The target is the GIY-YIG domain-containing protein from Fibrobacter, and the binder is a nanobody.

Target sequence: MNNNYYVYILTNKYKTVFYTGVTNDLYRRTLEHKMKVNDGFSEKYNADCLVYYELFFNITDAIKREERLKRWKRKWKMELIEKFNPQWKDLFEEIGDACSVAGMTV

Starting nanobody sequence: QVQLVESGGGLVQPRGSLRLSCAASGFTSSIKIISWYRQAPGKEREMVSTITLADGTPNYSDSVKGRFTISRDNAKNTVYLHMNSLKPEDTAVYYCNAGLFGRGPWGQGTQVTVSS

Backbone model:
């Protein structure tokens, strides 16, 4: 019944690093990336800002999309993100609010 | 701040077709993904299709893949669900949704009935 998968893109503050991944728990996975940045070792180069996501019904389609996005030129990823998230906000709080309003632990 | 209105439901014979519409109004610039859900009597609401508005990328559940097509008309702030090869199992109230994790905003729903 719960078959939601997300392809997502993280970036750093300077938009110099882009990480593309797949998860079945967008909030938890993003939090894990942020916790790794807080280790202080790769802080300025680690991508921990969630700037894009897509929803999928099965893992195979999500993996295919992830693989395409990883091969895209940087410019094409930035154009996609700018249409989706023109202010380049870190979307982490938005998805956290959505989880907590349902009365569920995140 | 966002209102969604579904339309286009009705009664159709098996193997028939319908086109549903989801018209959005209000602060629509914040909408990232539009999803279609359906709820048959006595069943939980299930997601059947999504569209990412940034590039129009569609996705479908296995139960409708190959039969349903989702699309958008940016000028009208409207998302369409073209349903083909309809089966009695597709009978449900269809809802569009603009939120995450099954949160609103939701439309009021439009009934689709596929008779045998």
């Amino acid at each position: 019944m719960n078959n939601n998968y997300y392809v997502y893109i993280l970036t750093n503050k300077y938009k110099t690093v882009f990480y593309t991944g797949v998860t079945n728990d967008l909030y938890r996975r993003t939090l894990e990336h942020k916790m790794k940045v807080n280790d202080g070792f790769s802080e300025k180069y680690n991508a921990d800002c969630l700037v894009y996501y897509e929803l999928f019904f099965n893992i195979t389609d999500a993996i295919k999309r992830e693989e395409r996005l990883k091969r895209w030129k940087r410019k094409w990823k930035m154009e996609l993100i700018e249409k989706f998230n023109p202010q380049w906000k870190d979307l982490f709080e938005e998805i956290g609010d959505a989880c907590s309003v349902a009365g569920m632990t995140v | 701040q966002v209102q969604l209105v579904e339309s286009g439901g009705g009664l159709v014979q098996p193997r028939g077709s319908l086109r549903l519409s989801c018209a959005a109004s209000g602060f629509t610039s914040s909408i990232k993904i539009i999803s279609w859900y359906r709820q048959a009597p006595g069943k939980e609401r299930e997601m059947v299709s999504t569209i990412t508005l940034a590039d129009g990328t569609p996705n479908y559940s296995d139960s409708v893949k190959g039969r349903f097509t989702i699309s958008r008309d940016n000028a009208k702030n409207t998302v369409y669900l073209h349903m083909n090869s309809l089966k009695p199992e597709d009978t449900a109230v269809y809802y569009c949704n603009a939120g995450l994790f099954g949160r609103g905003p939701w439309g009021q729903g439009t009934q689709v009935t596929v008779s045998s």

Structures and outcomes here are computed, not measured: each mutation is judged by comparing the interface scores that a structure prediction model gives with and without it. Residues are numbered sequentially along each chain as shown, not by an antibody scheme.

The first round starts from the nanobody above and makes two mutations, K to L at position 32 and D to W at position 55. K32, in CDR1, rests on the target's F84 and L91 and forms a salt bridge with its E94. D55, in CDR2, pairs with the target's R65 and touches L80, though the target's acidic E54 is also close. The double mutant scores far below the starting design, which remains the current lead. No reliable docked pose comes out, so new contacts can't be read. Both mutations remove a charge that had an opposite partner on the target, which may be the cause, but the pair can't be separated.

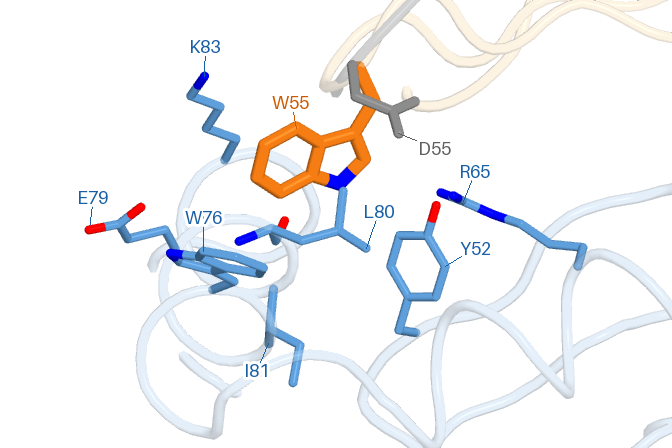
D to W at position 55, laid onto the earlier design's pose, with the old side chain in gray, the new one in orange and target residues including R65, L80 and K83 in blue. The close-ups each come from a single predicted structure, whose polar contacts are dashed; the text counts only contacts that most of the models share.

The next round, again from the starting design, combines T to S at position 57 with N to M at position 59, both in CDR2. T57 only grazes the target's E54 and R65. N59 does more: its side chain hydrogen-bonds to the backbone of the target's L55 and lies against F56 and F57. Together the mutations are predicted to be strongly deleterious, and the current lead stays. The predicted complex is too uncertain to show where the new side chains go. M can't replace the amide's hydrogen bond, a likely factor, although T57S changes at the same time.

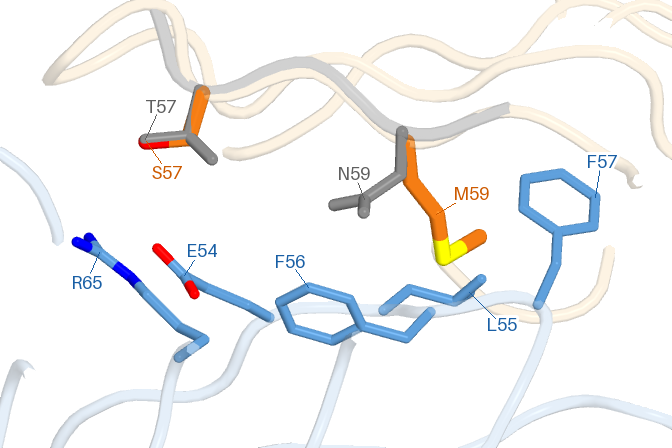
N to M at position 59 and T to S at position 57, laid onto the earlier design's pose, near the target's E54, L55, F56, F57 and R65.

Now a single mutation, F to Y at position 101 in CDR3. F101 sits among the target's Y6, I95, A98 and C99, a mostly hydrophobic patch. The variant is predicted to bind worse than the current lead, which is kept. The model doesn't place it with confidence. The two side chains differ only by a hydroxyl, so the added polarity may be poorly suited to this patch.

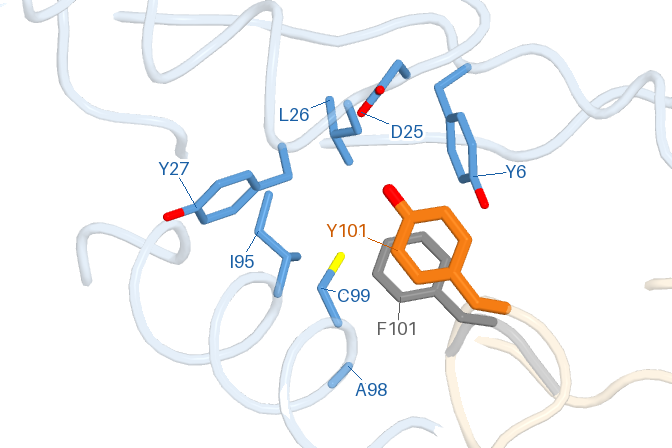
F to Y at position 101, with the target's Y6, L26, I95, A98 and C99 among the residues drawn.

Position 57 returns alone, this time as T to R. The T it replaces makes only slight contact with the target's E54 and R65. Predicted binding is improved, and R57 is carried forward in a new current lead. R57 forms a salt bridge with the target's E54, although it also lies near two like charges, R65 and R68, and D55 loses its own salt bridge with R65. The attraction to E54 probably outweighs those costs.

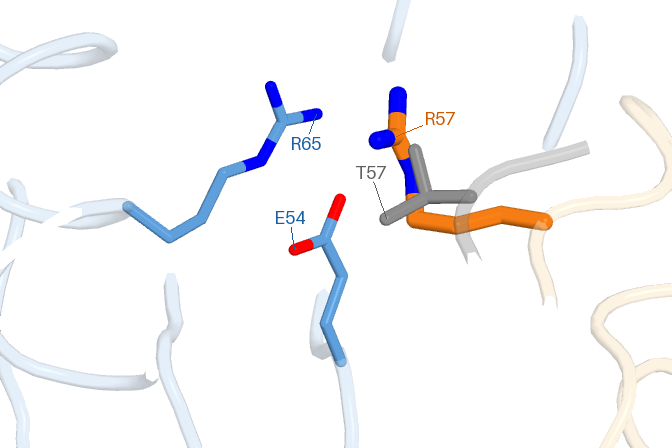
T to R at position 57, beside the target's E54 and R65.

On top of R57, this round brings three CDR2 mutations: A to M at position 54, D to W at position 55 and N to L at position 59. A54 touches the target's K83, D55 now has only light contact with L80 and K83, and N59 keeps its hydrogen bond to the backbone of L55 along with its contacts to F56 and F57. The triple mutant scores far below the current lead, so none of it is kept. No trustworthy pose emerges. L at 59 is close to N in size but can't hydrogen-bond through its side chain, which may contribute; the other two changes remain possible culprits.

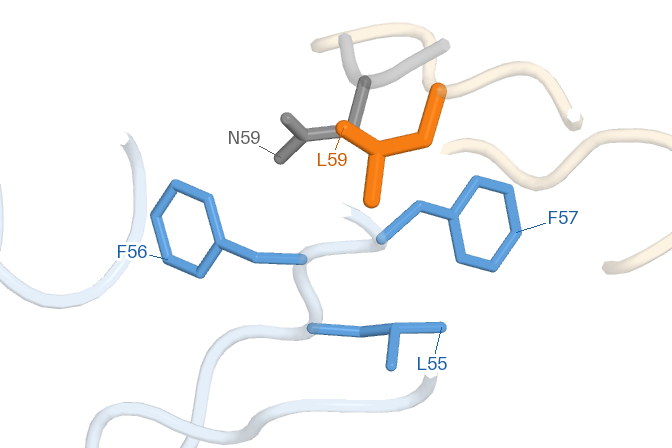
N to L at position 59, facing the target's L55, F56 and F57.

Attention moves to CDR3, with L to W at position 100, F to W at position 101 and R to F at position 103. In the current lead, L100 rests on the target's Y53 and I95, F101 on Y6, I95, A98 and C99, and R103 on A98 and V101. The combination is predicted to be severely damaging, and the lead doesn't change. Its binding pose is unresolved. Three large aromatic side chains may be too bulky for the space, though the round doesn't show which one matters most.

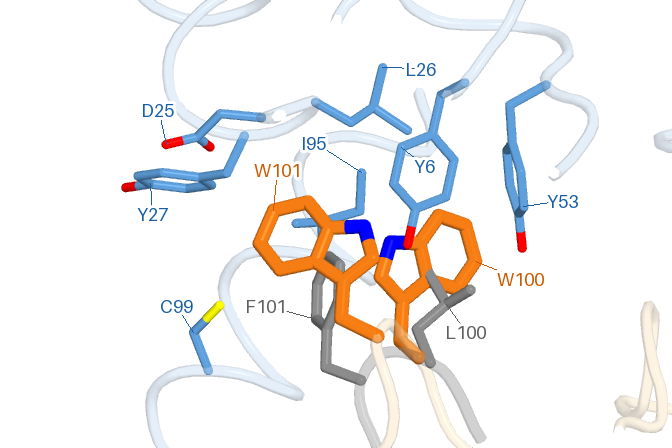
F to W at position 101 and L to W at position 100, near the target's Y6, L26, Y53, I95 and C99.

Back in CDR2, the mutations are D to Y at position 55, R to M at position 57 and N to V at position 59. D55 has only light contacts, R57 holds the salt bridge with the target's E54, and N59 holds the backbone hydrogen bond to L55. Predicted binding is greatly reduced, and the current lead stands. The new contacts can't be assigned. M57 and V59 together give up the ionic and hydrogen-bonding partners of E54 and L55, a plausible reason for the drop, but Y55 can't be excluded.

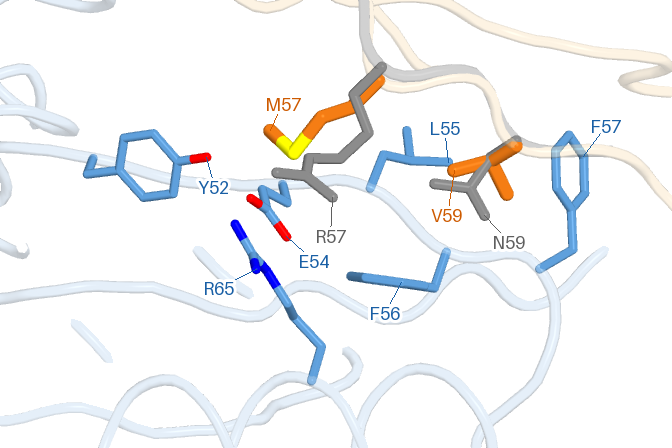
N to V at position 59 and R to M at position 57, laid onto the earlier design's pose, near the target's E54, L55, F56, F57 and R65.

Two mutations follow, R to Q at position 57 and F to P at position 101. They replace the salt bridge to the target's E54 and the aromatic contacts with Y6, I95, A98 and C99. Predicted binding is essentially unchanged, and the current lead is retained. Q57 has no lasting contact with the target, while P101 settles against N4 and L55. Elsewhere D55 regains its salt bridge with R65 and its contact with L80, and T50 reaches L55. These gains may offset the losses.

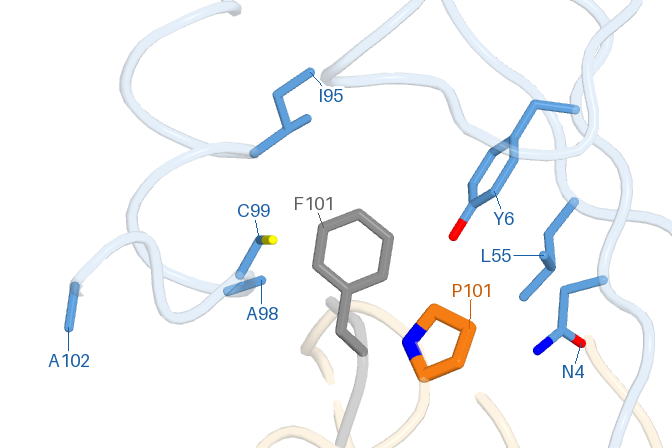
F to P at position 101, with the target's N4, Y6, L55, I95 and A98 among the residues drawn.

P at position 101 appears again, now in place of F alongside K to F at position 32 and D to E at position 55, with R57 left in place. K32 lies on the target's F84 and L91, D55 makes slight contact with L80 and K83, and F101 fills the same patch as before. The triple mutant scores far below the current lead and is dropped. The model gives no dependable arrangement. Since P101 was tolerated in the previous round, the new companions are under more suspicion, particularly F32, which removes a positive charge near the acidic E94.

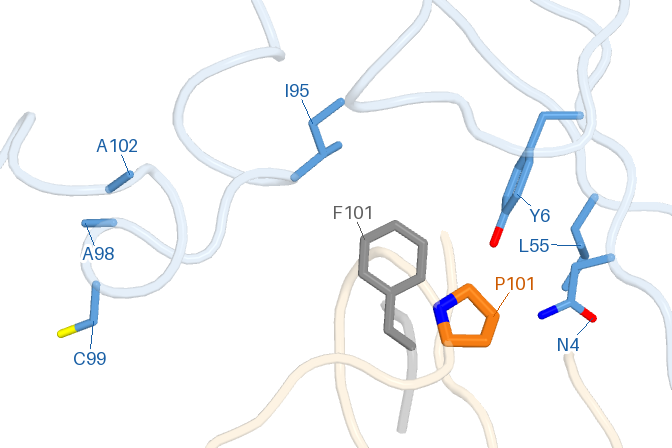
F to P at position 101, shown with target residues including N4, Y6, L55, I95 and A98.

This round pairs T to R at position 50 with N to Q at position 59. T50 touches the target's F57, and N59 makes its usual hydrogen bond to the backbone of L55 while lying against F56 and F57. The pair is predicted to bind much worse, so the current lead carries on. No confident contacts are available for either new residue. Q keeps the amide but is longer, and R is far larger than T, so crowding is a reasonable guess, with the two effects left unseparated.

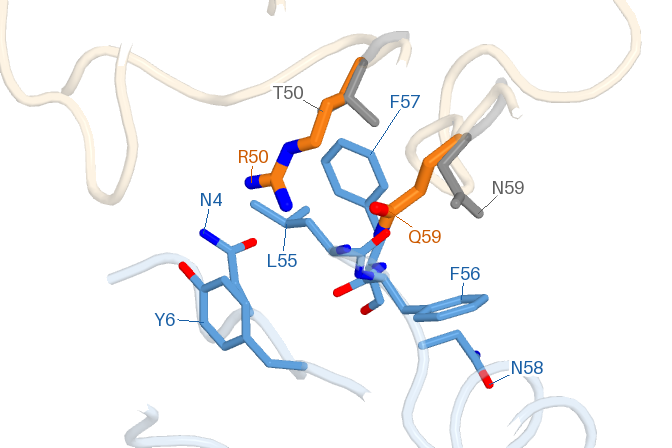
N to Q at position 59 and T to R at position 50, laid onto the earlier design's pose, near the target's N4, Y6, L55, F56 and F57.

Three loops' worth of mutations come next: K to W at position 32, N to L at position 59 and L to W at position 100. The original side chains contact F84 and L91, the L55 backbone with F56 and F57, and Y53 with I95, respectively, all on the target. The combination is predicted to be highly deleterious and is not kept. The docked arrangement is again unclear. Loss of the charge at 32 and of the hydrogen bond at 59 could both matter, as could the bulk of W100.

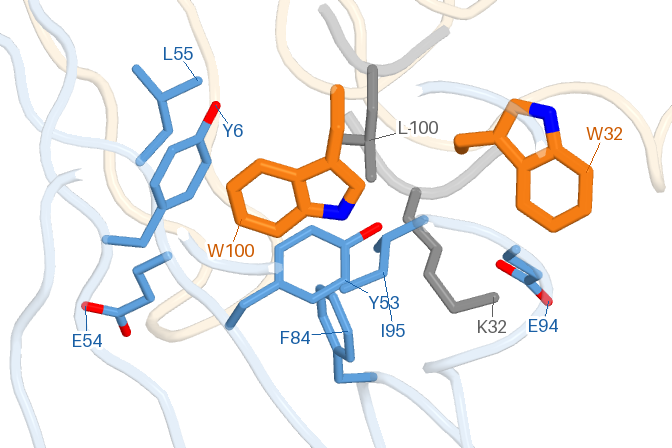
K to W at position 32 and L to W at position 100, laid onto the earlier design's pose, near the target's Y53, F84, E94 and I95.

R to F at position 103 is now made alone. R103, in CDR3, lies against the target's A98 and V101. The variant scores below the current lead, which is unchanged. Here the pose is readable: F103 moves its contacts to A102 and M104. Hydrophobic contact is therefore present, yet it seems not to make up for replacing the charged, flexible R.

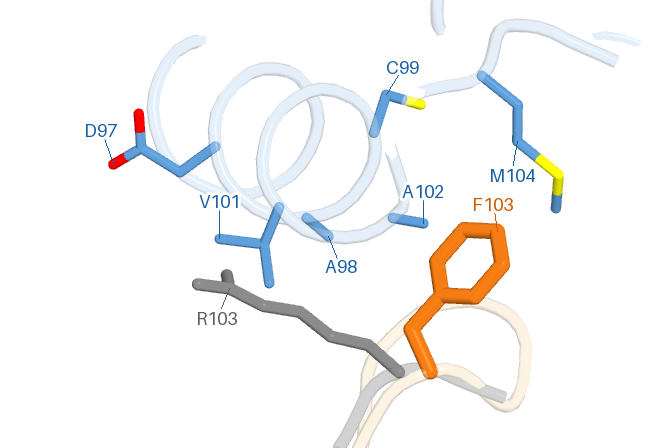
R to F at position 103, with the target's A98, V101, A102 and M104 among the residues drawn.

The following round joins T to V at position 52, R to Q at position 57 and R to W at position 103. T52 rests on the target's F84, R57 pairs with E54, and R103 touches A98 and V101. Predicted binding falls far below that of the current lead, which stays. V52 still meets F84, Q57 only brushes E54, and W103 keeps V101 alone; L100 gains Y6 but loses I95. The weakened link to E54 is one likely contributor among three changes.

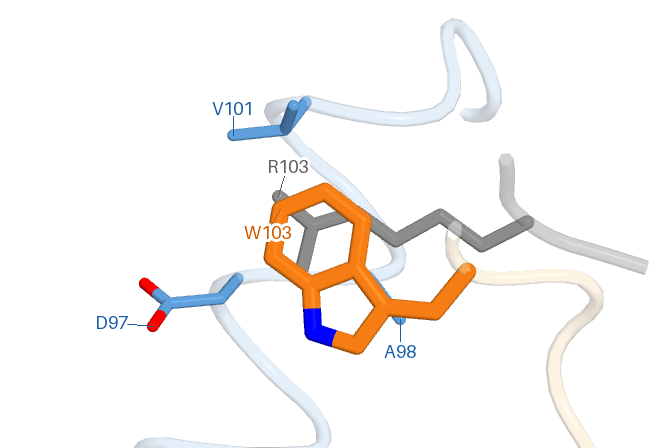
R to W at position 103, near the target's D97, A98 and V101.

In CDR1, T to I at position 28 is combined with K to R at position 32. T28 has no steady contact with the target, while K32 lies on F84 and L91. The pair is predicted to be advantageous, and I28 and R32 both join R57 in the new current lead. I28 still touches nothing consistently. R32 forms a salt bridge with the target's E94, hydrogen-bonds to the backbone of F84 and rests on F84, despite the nearby like charge of K89. The contacts point towards R32, but a contribution from I28 isn't ruled out.

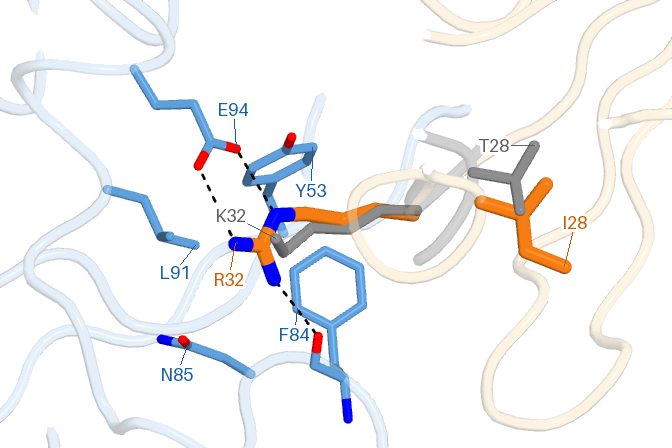
K to R at position 32 and T to I at position 28, near the target's Y53, F84, N85, L91 and E94.

A single mutation then takes R to M at position 32, removing the residue that holds E94 and the F84 backbone. The variant scores far below the current lead, and R32 is kept. No firm pose is predicted for M32. M is long and hydrophobic but uncharged, so the likely loss is the polar and ionic pairing.

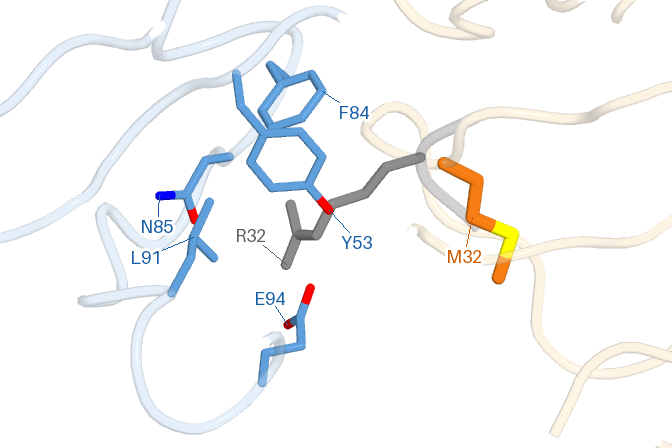
R to M at position 32, laid onto the earlier design's pose, near the target's Y53, F84, N85, L91 and E94.

Three mutations are made at once: T to L at position 52, D to I at position 55 and L to P at position 100. T52 lies on the target's F84, D55 has no lasting partner, and L100 contacts Y53 and I95. The triple mutant is predicted to bind better, and L52, I55 and P100 all enter the current lead. L52 now meets Y52 and E54, I55 reaches Y52, L80 and F84, and P100 touches Y6 and Y53. R32 regains L91, while A54 loses K83 and F101 loses C99. Added hydrophobic contact in CDR2 is a plausible source of the gain, though no single mutation can be credited.

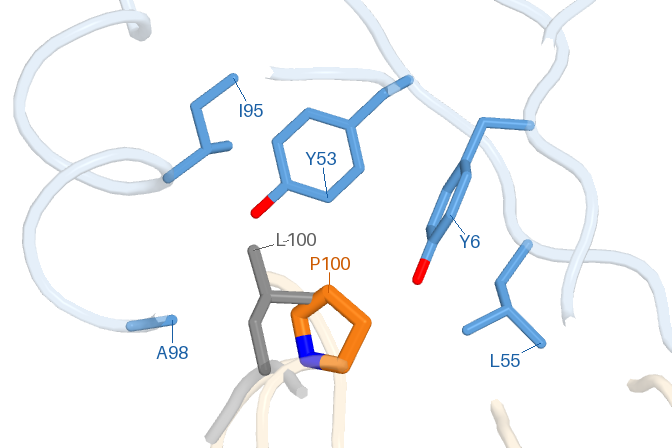
L to P at position 100, near the target's Y6, Y53, L55, I95 and A98.

From this lead, the next mutations are I to V at position 33, L to I at position 52 and R to G at position 103. I33 lightly touches the target's Y53, L52 meets Y52 and E54, and R103 now hydrogen-bonds to the backbone of E94 and lies on D97 and A98. The set is predicted to be neutral, so the current lead is kept. V33 grazes Y53 and F84, I52 adds F84, and G103 barely meets A98. A54 and I55 gain K83, while R32 loses L91, T50 loses F57 and I55 loses Y52. Gains and losses may roughly cancel.

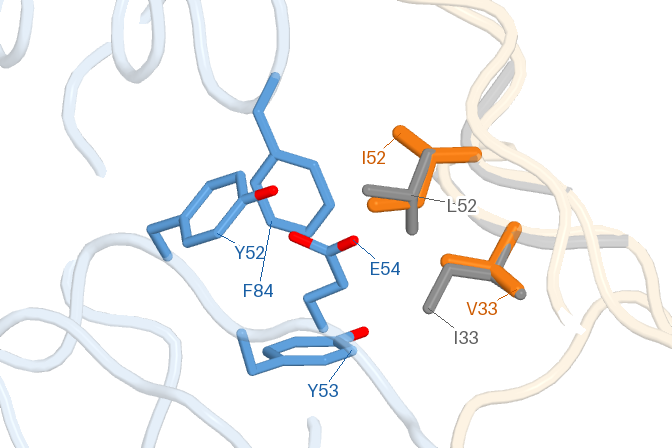
L to I at position 52 and I to V at position 33, near the target's Y52, Y53, E54 and F84.

Two CDR3 glycines change next, G to S at position 102 and G to F at position 104. Neither glycine has a steady target contact. The double mutant scores level with the current lead and doesn't replace it. S102 and F104 also make no lasting contact, although F101 gains the target's L26. The lack of direct contact at either position fits the small effect.

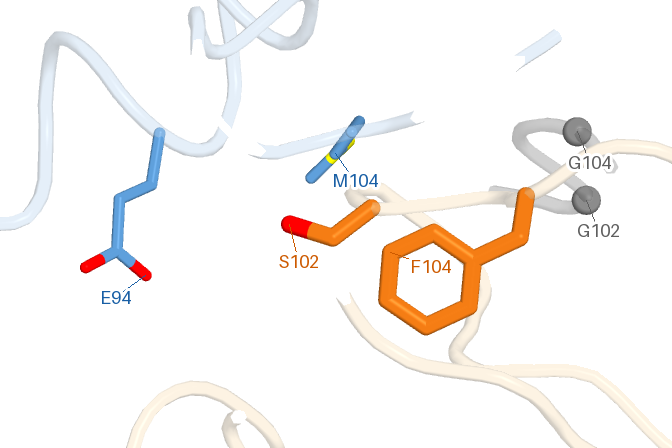
G to S at position 102 and G to F at position 104, with the old binder laid onto the new pose, near the target's E94 and M104.

This round makes R to Q at position 57, P to I at position 100 and R to I at position 103. R57 pairs with the target's E54, P100 lies on Y6 and Y53, and R103 holds the E94 backbone and touches D97 and A98. The triple mutant is predicted to bind worse, and the current lead remains. Q57 has no steady contact, I100 adds I95 to Y6 and Y53, and I103 shifts to A98, V101 and A102. I55 gains K83 but loses Y52 and F84. Losing two arginines' polar contacts probably costs more than the extra hydrophobic contact returns.

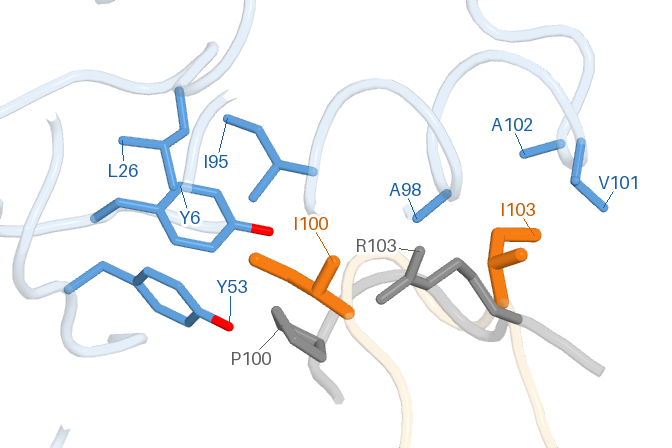
P to I at position 100 and R to I at position 103, with the target's Y6, Y53, I95, A98 and V101 among the residues drawn.

The best design overall is therefore the current lead, with I28, R32, L52, I55, R57 and P100. It is predicted to be far better than the starting nanobody.

Final nanobody sequence: QVQLVESGGGLVQPRGSLRLSCAASGFISSIRIISWYRQAPGKEREMVSTILLAIGRPNYSDSVKGRFTISRDNAKNTVYLHMNSLKPEDTAVYYCNAGPFGRGPWGQGTQVTVSS

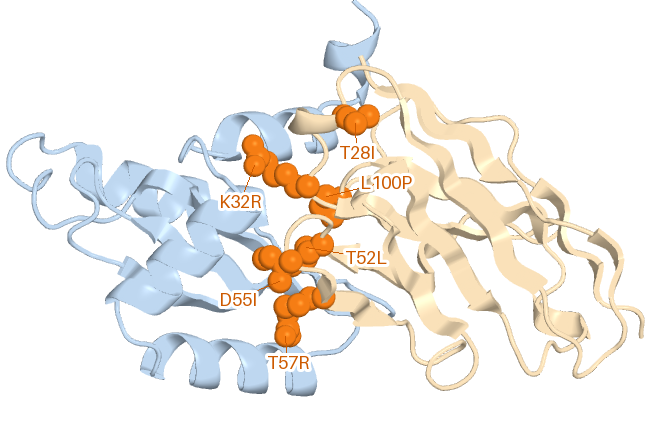
The whole final complex, with the target in pale blue, the nanobody in pale orange and the side chains that differ from the start as orange spheres.

Taken together, the predictions favor a binder that matches this target's charges at its edges and fills the hydrophobic surface between them. At position 32 they favor a positive charge, best as R, which can reach the target's E94 and the F84 backbone; the uncharged M is strongly disfavored on its own, and L, F and W appear only in combinations that fail. At 57, R facing E54 is favored over T, while Q is tolerated in one combination and not in two others.

N59 looks worth keeping for its hydrogen bond to the L55 backbone: M, L, V and Q all occur in much poorer variants, though always with other changes. Aliphatic side chains at 52 and 55 suit the surface around Y52, L80 and F84 in the improved design, but their separate contributions are unknown, as is that of P100. W or Y at 55 and W at 100 have only appeared in failing combinations.

In CDR3, F101 suits the patch around Y6 and I95, where adding a hydroxyl is unfavorable, although P is tolerated once. R103 is better not exchanged for F, and W or I there also accompany losses; G is tolerated in one combination. The main things to avoid are giving up the charges that face E94 and E54, and adding aromatic bulk without checking that it fits.